# Shaping a nanobody against a DUF3310 domain protein

The target is a DUF3310 domain-containing protein. Its binding site combines a largely hydrophobic helix face with a neighboring patch where a loop runs into another helix.

Target sequence: MSNLRRDLMFQVFLHVNRELTDFQRAMLKKIVGPDATPETIRDAVVRIGQQIKLLSDAGWKPNREPGDQVLKPNHYDRLPMEPTYFLVESGGYHWCIENAFKYLCRFPWKNGIEDLGKSSRNLLMYQAYVAGDPSWSR

Starting nanobody: QVQLQESGGGLVQPGGSLRLSCAASGSISSVLAVGWYRQAPGKQREPVAISHRDGVLLYAEPVKGRFTISRDNAQNKVYLQMNSLKPEDTAVYYCWLFHRKGSTSSWGQGTQVTVSS

Predicted complex (target, then binder):
């Protein structure tokens, strides 16, 4: 876990992706930031659940623009450094962390609360995995 | 498509200085970011210094205060001034461009920097 190698690229990711909200930035820092720990990941799960309830109670909807989701995804215009590029170039993350990161980055512009739920699900799977739970992928 | 060629590496004593240059075959003013990575023997390549198109400069903690990234957009060159060099700075240094279109990057071939007594 040589986090110094990843820290600069994560700073660049946050900087170039100006449309990330404060909530997104806070959660991303808890799961991949320089101070990320199993405890901050558990806290991210709690805070994502709180956000889901808040947005659901408010009737919030994602800001989806019409477009070709395969050939020209709308989030290219909002996140110049794609989550996939960052994750591949940084390397070394567990698949569940990578999925959680991706869903956290896209939820305001794609599937909304559903993406937040998927992010939380992957973080829970990761925690079960590191705890040695044989059913972690369920 | 953009080709990058580094120069300026070499052997230097601890405490010494080097200036790395990177010549790009295309415009660097239109790319989202330019920068330098390094790779020490047996280690993964790591980012060192990055210059965003908006003028913001970002540095890895081990090099803050010692390294300065700069660029000449008119000549399509990127520089890394390395001062107060330490043996742990020994690595191959790679020039890097990050393109907004398709989230792709371009890499140079690398230039060796060796810091030893």
């Amino acid at each position: 876990m040589s986090n110094l190698r990843r820290d600069l690229m994560f700073q660049v990711f946050l900087h170039v992706n100006r449309e990330l909200t404060d909530f997104q930035r806070a959660m991303l820092k808890k799961i991949v930031g320089p101070d990320a720990t199993p405890e901050t990941i558990r806290d991210a799960v709690v805070r994502i659940g709180q956000q889901i309830k808040l947005l659901s109670d408010a009737g919030w909807k994602p800001n989806r623009e019409p477009g070709d989701q395969v050939l020209k995804p709308n989030h290219y215009d909002r996140l110049p450094m794609e989550p996939t590029y960052f994750l591949v170039e940084s390397g070394g993350y567990h698949w569940c962390i990578e999925n959680a990161f991706k869903y956290l980055c896209r939820f305001p512009w794609k599937n909304g609360i559903e993406d937040l739920g998927k992010s939380s699900r992957n973080l829970l799977m990761y925690q079960a995995y590191v705890a040695g739970d044989p059913s972690w992928s369920r | 498509q953009v080709q990058l060629q580094e120069s300026g590496g070499g052997l230097v004593q601890p405490g010494g200085s080097l200036r790395l240059s990177c010549a790009a075959s295309g415009s660097i003013s239109s790319v989202l970011a330019v920068g330098w990575y390094r790779q020490a023997p047996g280690k993964q390549r790591e980012p060192v210094a990055i210059s965003h198109r908006d003028g913001v400069l970002l540095y890895a903690e081990p090099v803050k205060g010692r390294f300065t990234i700069s660029r000449d957009n008119a000549q399509n060159k990127v520089y890394l001034q390395m001062n107060s060099l330490k043996p742990e700075d020994t690595a191959v240094y790679y020039c890097w461009l990050f393109h907004r279109k398709g989230s792709t990057s371009s890499w140079g071939q690398g230039t060796q920097v060796t810091v030893s007594s």

At the outset, the nanobody's framework meets target Leu4, Arg5, Leu8 and Met9. Its binding loops CDR1 and CDR2 follow that helix toward target Arg18, while CDR3 covers target Pro80, Met81, Glu82 and Tyr85. Numbering runs sequentially along each chain, not by an antibody scheme.

All structures and binding outcomes here are computed predictions, not measurements. Each round makes replacements in the baseline, the best nanobody so far.

## Round 1

Glycine goes in place of Leu32, which rests on target Val16, and arginine in place of Leu58, which lies against target Gln11 and Val12. For this variant, the predicted strength of binding shrinks sharply, and the starting design remains the baseline.

No reliable bound arrangement emerges. Removing one hydrophobic side chain and putting a charge beside target Val12 could each be costly.

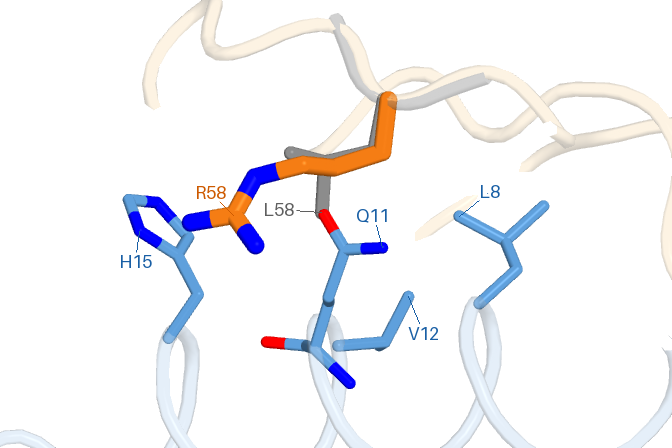
Arginine in place of Leu58, laid onto the earlier pose near target Leu8, Gln11, Val12 and His15, with the old side chain gray, the new one orange and target residues blue. The close-ups each come from a single predicted structure, whose polar contacts are dashed; the text goes by what most predictions agree on, which may be fewer bonds.

## Round 2

Tyrosine goes in place of His99, which has no stable contact, and asparagine in place of Ser103, which hydrogen-bonds to the backbone of target Pro80 and Glu82 and touches target Glu82 and Tyr85. Predicted affinity improves over the baseline, and both replacements carry forward.

Binder Tyr99 finds no lasting partner, while Asn103 keeps the backbone bonds but leaves target Tyr85. These contacts do not explain the gain.

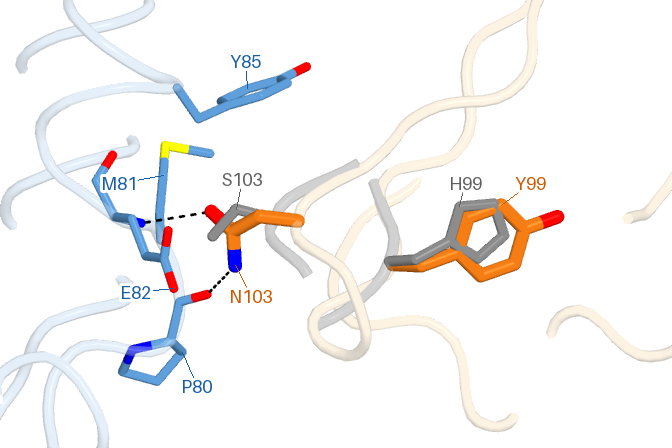
Asparagine in place of Ser103 and tyrosine in place of His99, with target Pro80, Met81, Glu82 and Tyr85.

## Round 3

This round puts tryptophan in place of Leu58, now against target Val12, and arginine in place of Lys101, which has no steady partner. With the pair in place, modelled binding is far weaker than for the baseline, so neither is kept.

The nanobody sits differently, with its Trp58 on target His15. The bulky indole ring may not fit where leucine does.

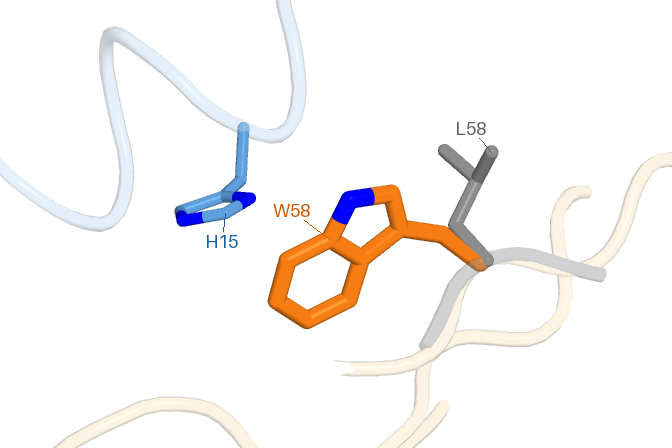
Tryptophan in place of Leu58 beside target His15, with the earlier binder laid onto the variant's pose.

## Round 4

Serine goes in place of Leu57, and arginine again in place of Lys101. Neither old residue consistently touches the target. Swap these in and the nanobody ends up a stronger predicted binder, becoming the baseline.

The new residues make no stable contact either, but binder Leu58 now reaches target His15. Serine may help its neighbor settle against the helix, although this round cannot separate the two replacements.

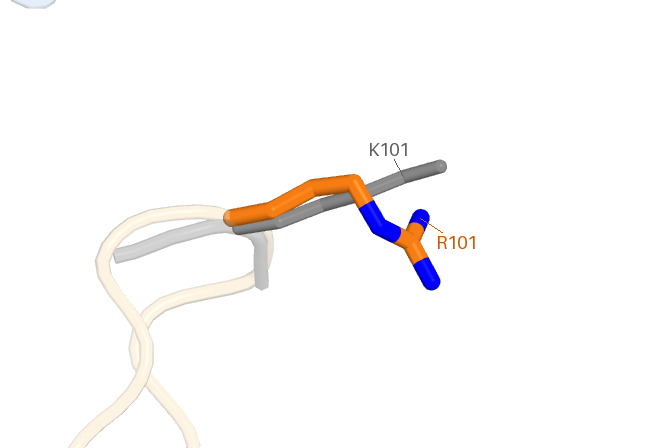
Arginine in place of Lys101, with no target residue near enough to draw.

## Round 5

Glutamate goes in place of Phe98, which lies against target Met81 and Tyr85, and asparagine in place of Arg100, which touches target Pro80 and hydrogen-bonds to the backbone of target Asp77. For this variant, computed binding strength falls steeply, and the baseline stands.

The variant cannot be placed with confidence. One plausible cause is trading an aromatic ring for a negative charge near target Glu82.

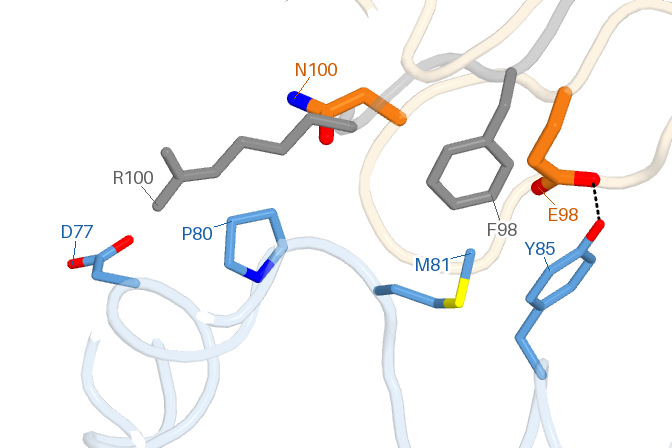
Glutamate in place of Phe98 and asparagine in place of Arg100, with target Asp77, Pro80, Met81 and Tyr85.

## Round 6

CDR2 takes leucine in place of Val56, isoleucine in place of Leu58 and asparagine in place of Tyr59. The old valine touches target His15, the old leucine spans target Gln11, Val12 and His15, and the tyrosine grazes target Leu8 and Gln11. Predicted affinity drops far below the baseline, and the set is discarded.

There is no dependable pose to inspect. Altered branching may spoil the fit against the helix, or losing the tyrosine may unsettle CDR2.

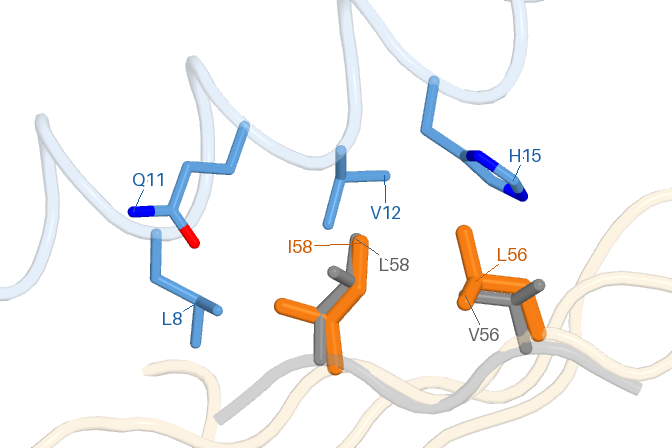
Isoleucine in place of Leu58 and leucine in place of Val56, with target Leu8, Gln11, Val12 and His15.

## Round 7

Valine goes in place of Leu32, alanine in place of His52 and lysine in place of Phe98. On the target, the leucine touches Val16 and Pro80, the histidine His15 and Val16, and the phenylalanine Met81 and Tyr85. With these in place, predicted binding is stronger than for the baseline, and all three carry forward.

Binder Lys98 keeps the ring's partners, presumably through its hydrocarbon stem, and adds a salt bridge to target Glu82. Binder Val32 preserves the leucine's contacts, while Ala52 only brushes the helix. Elsewhere, binder Asp54 settles against target His15 and binder Trp96 against target Met9 and Tyr85, though binder Asn103 loses its bonds to the backbone of target Pro80 and Glu82. The charge pair, a closer fit from smaller side chains, or both may explain the gain.

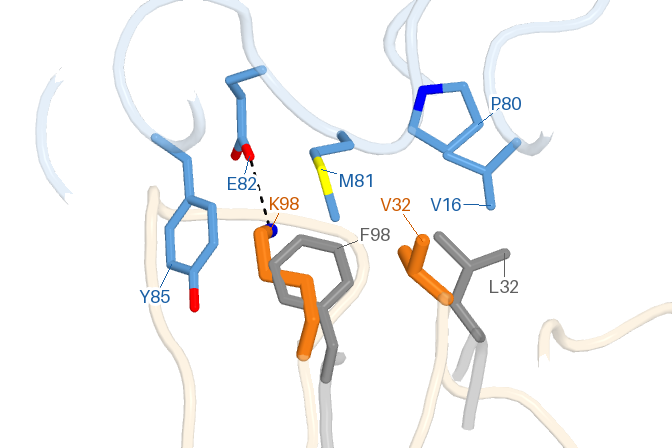
Lysine in place of Phe98 and valine in place of Leu32, with target Val16, Pro80, Met81, Glu82 and Tyr85.

## Round 8

Leucine goes in place of Arg101, which grazes target Glu82, and tyrosine in place of Ser105, which touches and hydrogen-bonds to target Tyr85. Swap these in and the nanobody ends up a weaker predicted binder, so both are dropped.

Binder Tyr105 touches target Tyr85 without the hydrogen bond, and binder Leu101 has no stable partner. Binder Lys98 leaves target Met81, and binder Asn103 loses its packing on target Glu82 and its bond to target Thr84. The large ring may crowd CDR3.

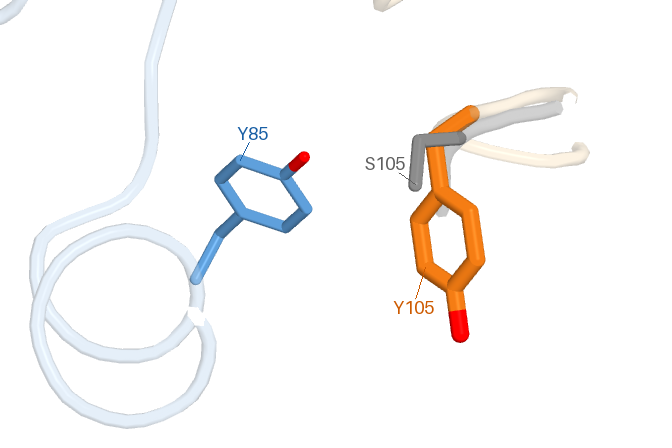
Tyrosine in place of Ser105 beside target Tyr85.

## Round 9

Valine goes in place of Tyr59 and lysine in place of Arg101, residues that only brush target Leu8 and Glu82, respectively. For this variant, the predicted strength of binding persists, and the baseline is unchanged.

Both light contacts survive, suggesting that these peripheral positions have some latitude.

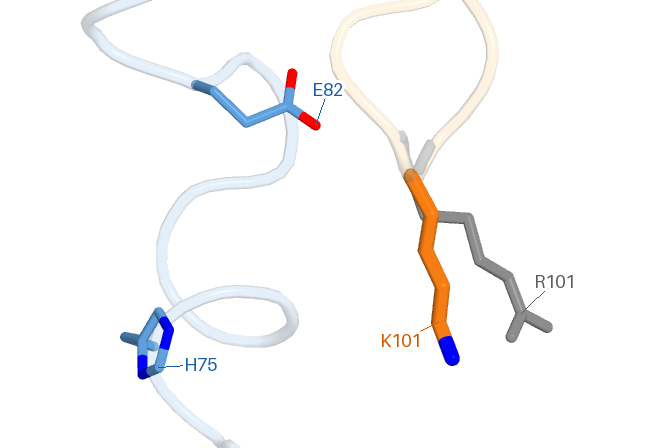
Lysine in place of Arg101, with target His75 and Glu82.

## Round 10

This round puts glycine in place of Ala52, glutamate in place of Asp54 and valine in place of Trp96. The alanine skims target His15 and Val16. The aspartate touches and hydrogen-bonds to target His15 and forms a salt bridge with target Arg18. The tryptophan lies against target Met9 and Tyr85, hydrogen-bonding to the latter. Computed affinity is greatly diminished versus the baseline, which stays.

No trustworthy pose results. Valine probably cannot fill the indole's space, but glutamate's extra length or glycine's flexibility could also contribute.

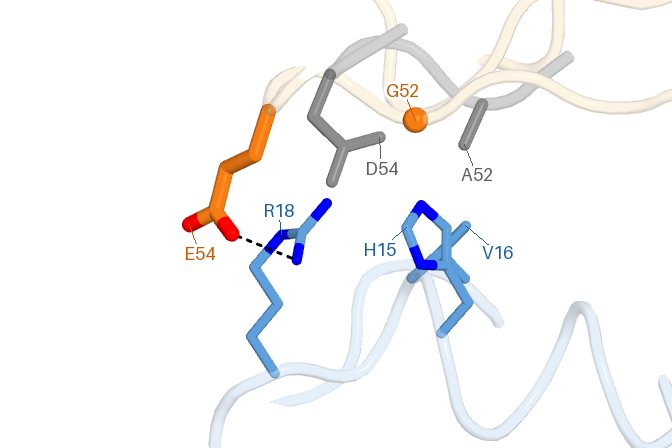
Glutamate in place of Asp54 and glycine in place of Ala52, with target His15, Val16 and Arg18.

## Round 11

Phenylalanine goes in place of Leu58, which rests on target Val12 and His15, and serine in place of Asn103, which hydrogen-bonds with target Glu82, Thr84 and the Tyr85 backbone. With both in place, modelled binding is about the same as for the baseline, and neither is adopted.

Binder Phe58 adds target Gln11, while binder Ser103 merely grazes target Glu82 and Tyr85. Binder Arg100 gains a salt bridge to target Asp77, so gains may offset losses.

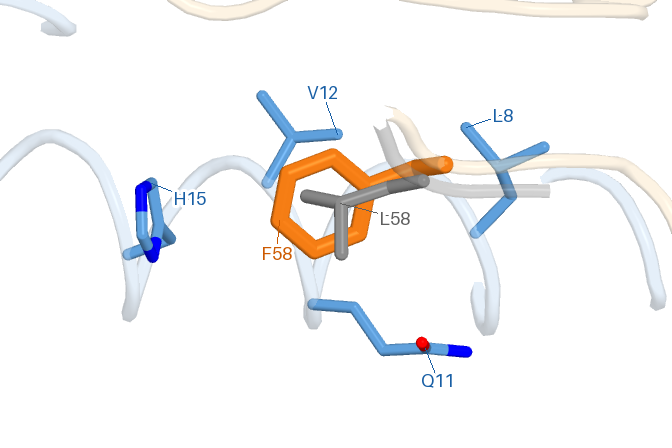
Phenylalanine in place of Leu58, with target Leu8, Gln11, Val12 and His15.

## Round 12

Valine goes in place of Ile50, which bridges target Leu8 and Val12, and glutamine in place of Arg101, which skims target Glu82. Swap these in and the nanobody is predicted to bind much like the baseline, which is kept.

Binder Val50 holds target Val12 but no longer reaches target Leu8, apparently an affordable loss. Binder Gln101 makes no lasting contact, and Arg100 gains a bond to the backbone of target Asp77.

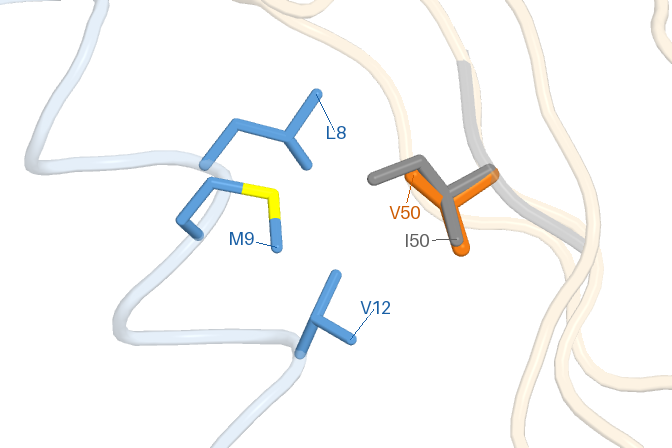
Valine in place of Ile50, with target Leu8, Met9 and Val12.

## Round 13

Tyrosine goes in place of both Val56, which touches target His15, and Asn103, which bonds with target Glu82, Thr84 and Tyr85. For the double tyrosine variant, expected binding strength holds roughly level, and the baseline remains.

Both rings lie against the same partners, though binder Tyr103 lacks the hydrogen bonds. Binder Leu58 gains target Gln11, and binder Lys98 loses target Met81. Broader packing may compensate for the missing bonds.

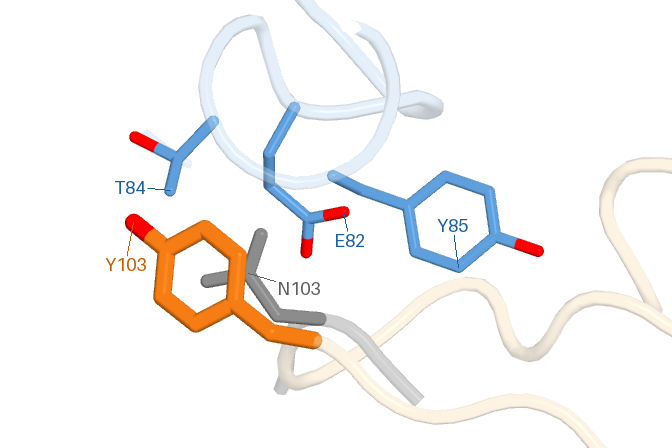
Tyrosine in place of Asn103, with target Glu82, Thr84 and Tyr85.

## Round 14

Leucine returns in place of Ser57, which has no stable contact, and serine in place of Asn103, the partner of target Glu82, Thr84 and Tyr85. Predicted affinity is diminished versus the baseline, so neither is kept.

Binder Ser103 retains only its backbone's bond to target Glu82. Binder Asp54 loses target His15 and binder Glu46 loses target Arg5, while binder Arg53 gains target Val16 and Glu19 and binder Val32 gains target Met81. Since Ser103 is tolerated in round 11, suspicion falls on Leu57 shifting CDR2, though neither replacement is tested alone.

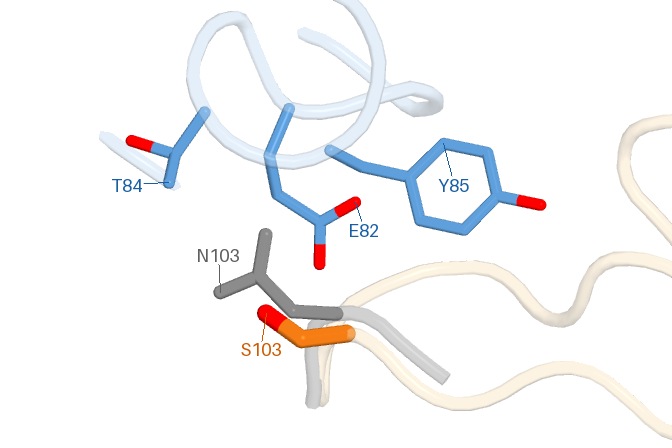
Serine in place of Asn103, with target Glu82, Thr84 and Tyr85.

## Round 15

Phenylalanine goes in place of both Leu58 and Lys98, and serine in place of Thr104. On the target, the leucine touches Val12 and His15, the lysine engages Met81, Glu82 and Tyr85, and the threonine brushes Tyr85. With these in place, computed binding is about the same as for the baseline, which stands.

Binder Phe58 again adds target Gln11, and binder Ser104 has no steady partner. Binder Phe98 keeps target Met81 and Tyr85 without the salt bridge, while CDR3 trades bonds to target side chains for bonds to the target backbone. The salt bridge therefore seems dispensable in this combination.

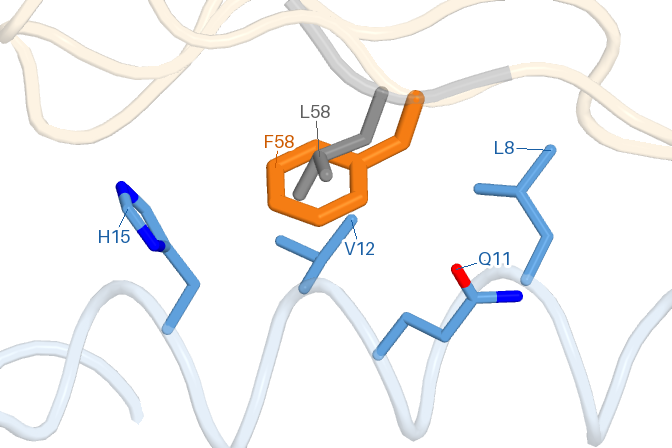
Phenylalanine in place of Leu58 near target Leu8, Gln11, Val12 and His15.

## Round 16

Histidine goes in place of Tyr59, tyrosine in place of Trp96 and threonine in place of Gly102. The old tyrosine grazes target Leu8, the tryptophan spans target Met9 and Tyr85, and the glycine backbone bonds to target Glu82. Swap these in and the nanobody ends up a weaker predicted binder, leaving the baseline intact.

Binder His59 and Thr102 preserve the old contacts. Binder Tyr96 still hydrogen-bonds to target Tyr85 but loses the indole's packing. That is the likeliest cost, despite new contacts from binder Val32 and Arg101.

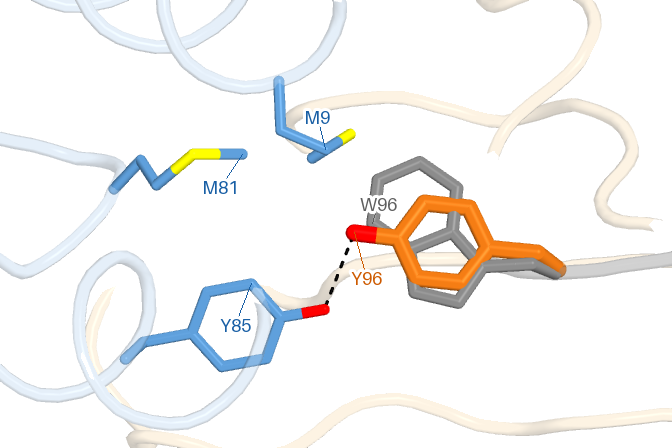
Tyrosine in place of Trp96, with target Met9, Met81 and Tyr85.

## Round 17

Asparagine goes in place of Ile50, glutamine in place of Arg100 and lysine in place of Arg101. The isoleucine covers target Leu8 and Val12, while the arginines respectively touch target Pro80 and graze target Glu82. For this variant, predicted binding strength shrinks greatly, and the set is dropped.

Binder Asn50 keeps only target Val12, binder Gln100 stays on target Pro80, and binder Lys101 has no stable contact. Valine at position 50 also loses target Leu8 in round 12 without evident harm, so burying a polar amide is a likelier cause. Losing the charge at binder position 100 may also matter.

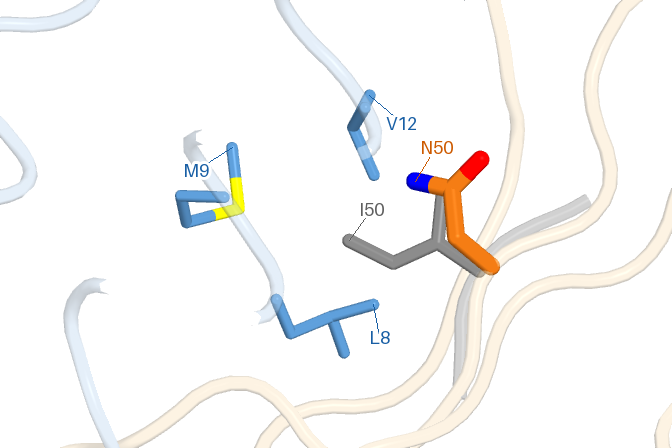
Asparagine in place of Ile50, with target Leu8, Met9 and Val12.

## What this target wants from a binder

The best design is the round 7 baseline, which differs from the start by Val32, Ala52, Ser57, Lys98, Tyr99, Arg101 and Asn103. It is predicted to bind far more strongly than the start, with a confidently modelled interface.

Final nanobody: QVQLQESGGGLVQPGGSLRLSCAASGSISSVVAVGWYRQAPGKQREPVAISARDGVSLYAEPVKGRFTISRDNAQNKVYLQMNSLKPEDTAVYYCWLKYRRGNTSSWGQGTQVTVSS

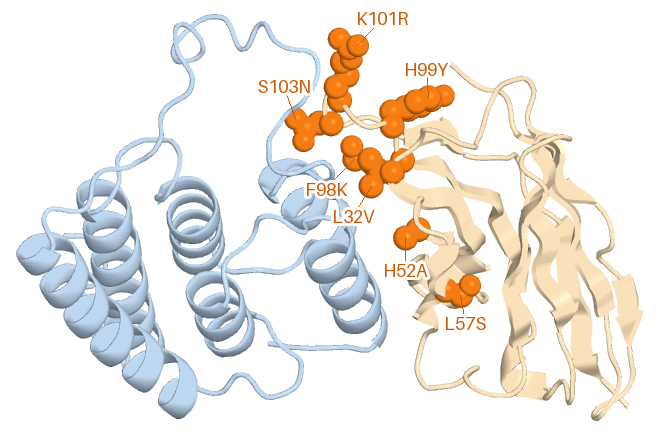
The whole final complex, with the target pale blue, the binder pale orange and side chains that differ from the start as orange spheres.

Along the target helix, the predictions favor hydrophobic binder residues: valine at 32, isoleucine or valine at 50, valine or tyrosine at 56, and leucine or phenylalanine at 58. Binder Gln44, Glu46, Pro47 and Pro62 cover the end around target Arg5, while binder Asp54 pairs with target His15 and Arg18 at the other. Small side chains at binder positions 52 and 57 accompany predicted gains.

In CDR3, the predictions favor tryptophan at 96 to span target Met9 and Tyr85, lysine or phenylalanine at 98 to cover target Met81 and Tyr85, and a small hydrogen-bonding residue at 105. Binder Arg100, Gly102 and Asn103 line the target loop and the start of the next helix, with some freedom at 103.

Because replacements always come in groups, the warnings are inferences. The predictions disfavor a polar residue at binder position 50, arginine or tryptophan at 58, an acid at 98, a smaller side chain at 96, a bulky one at 105, and glycine at 32 or 52.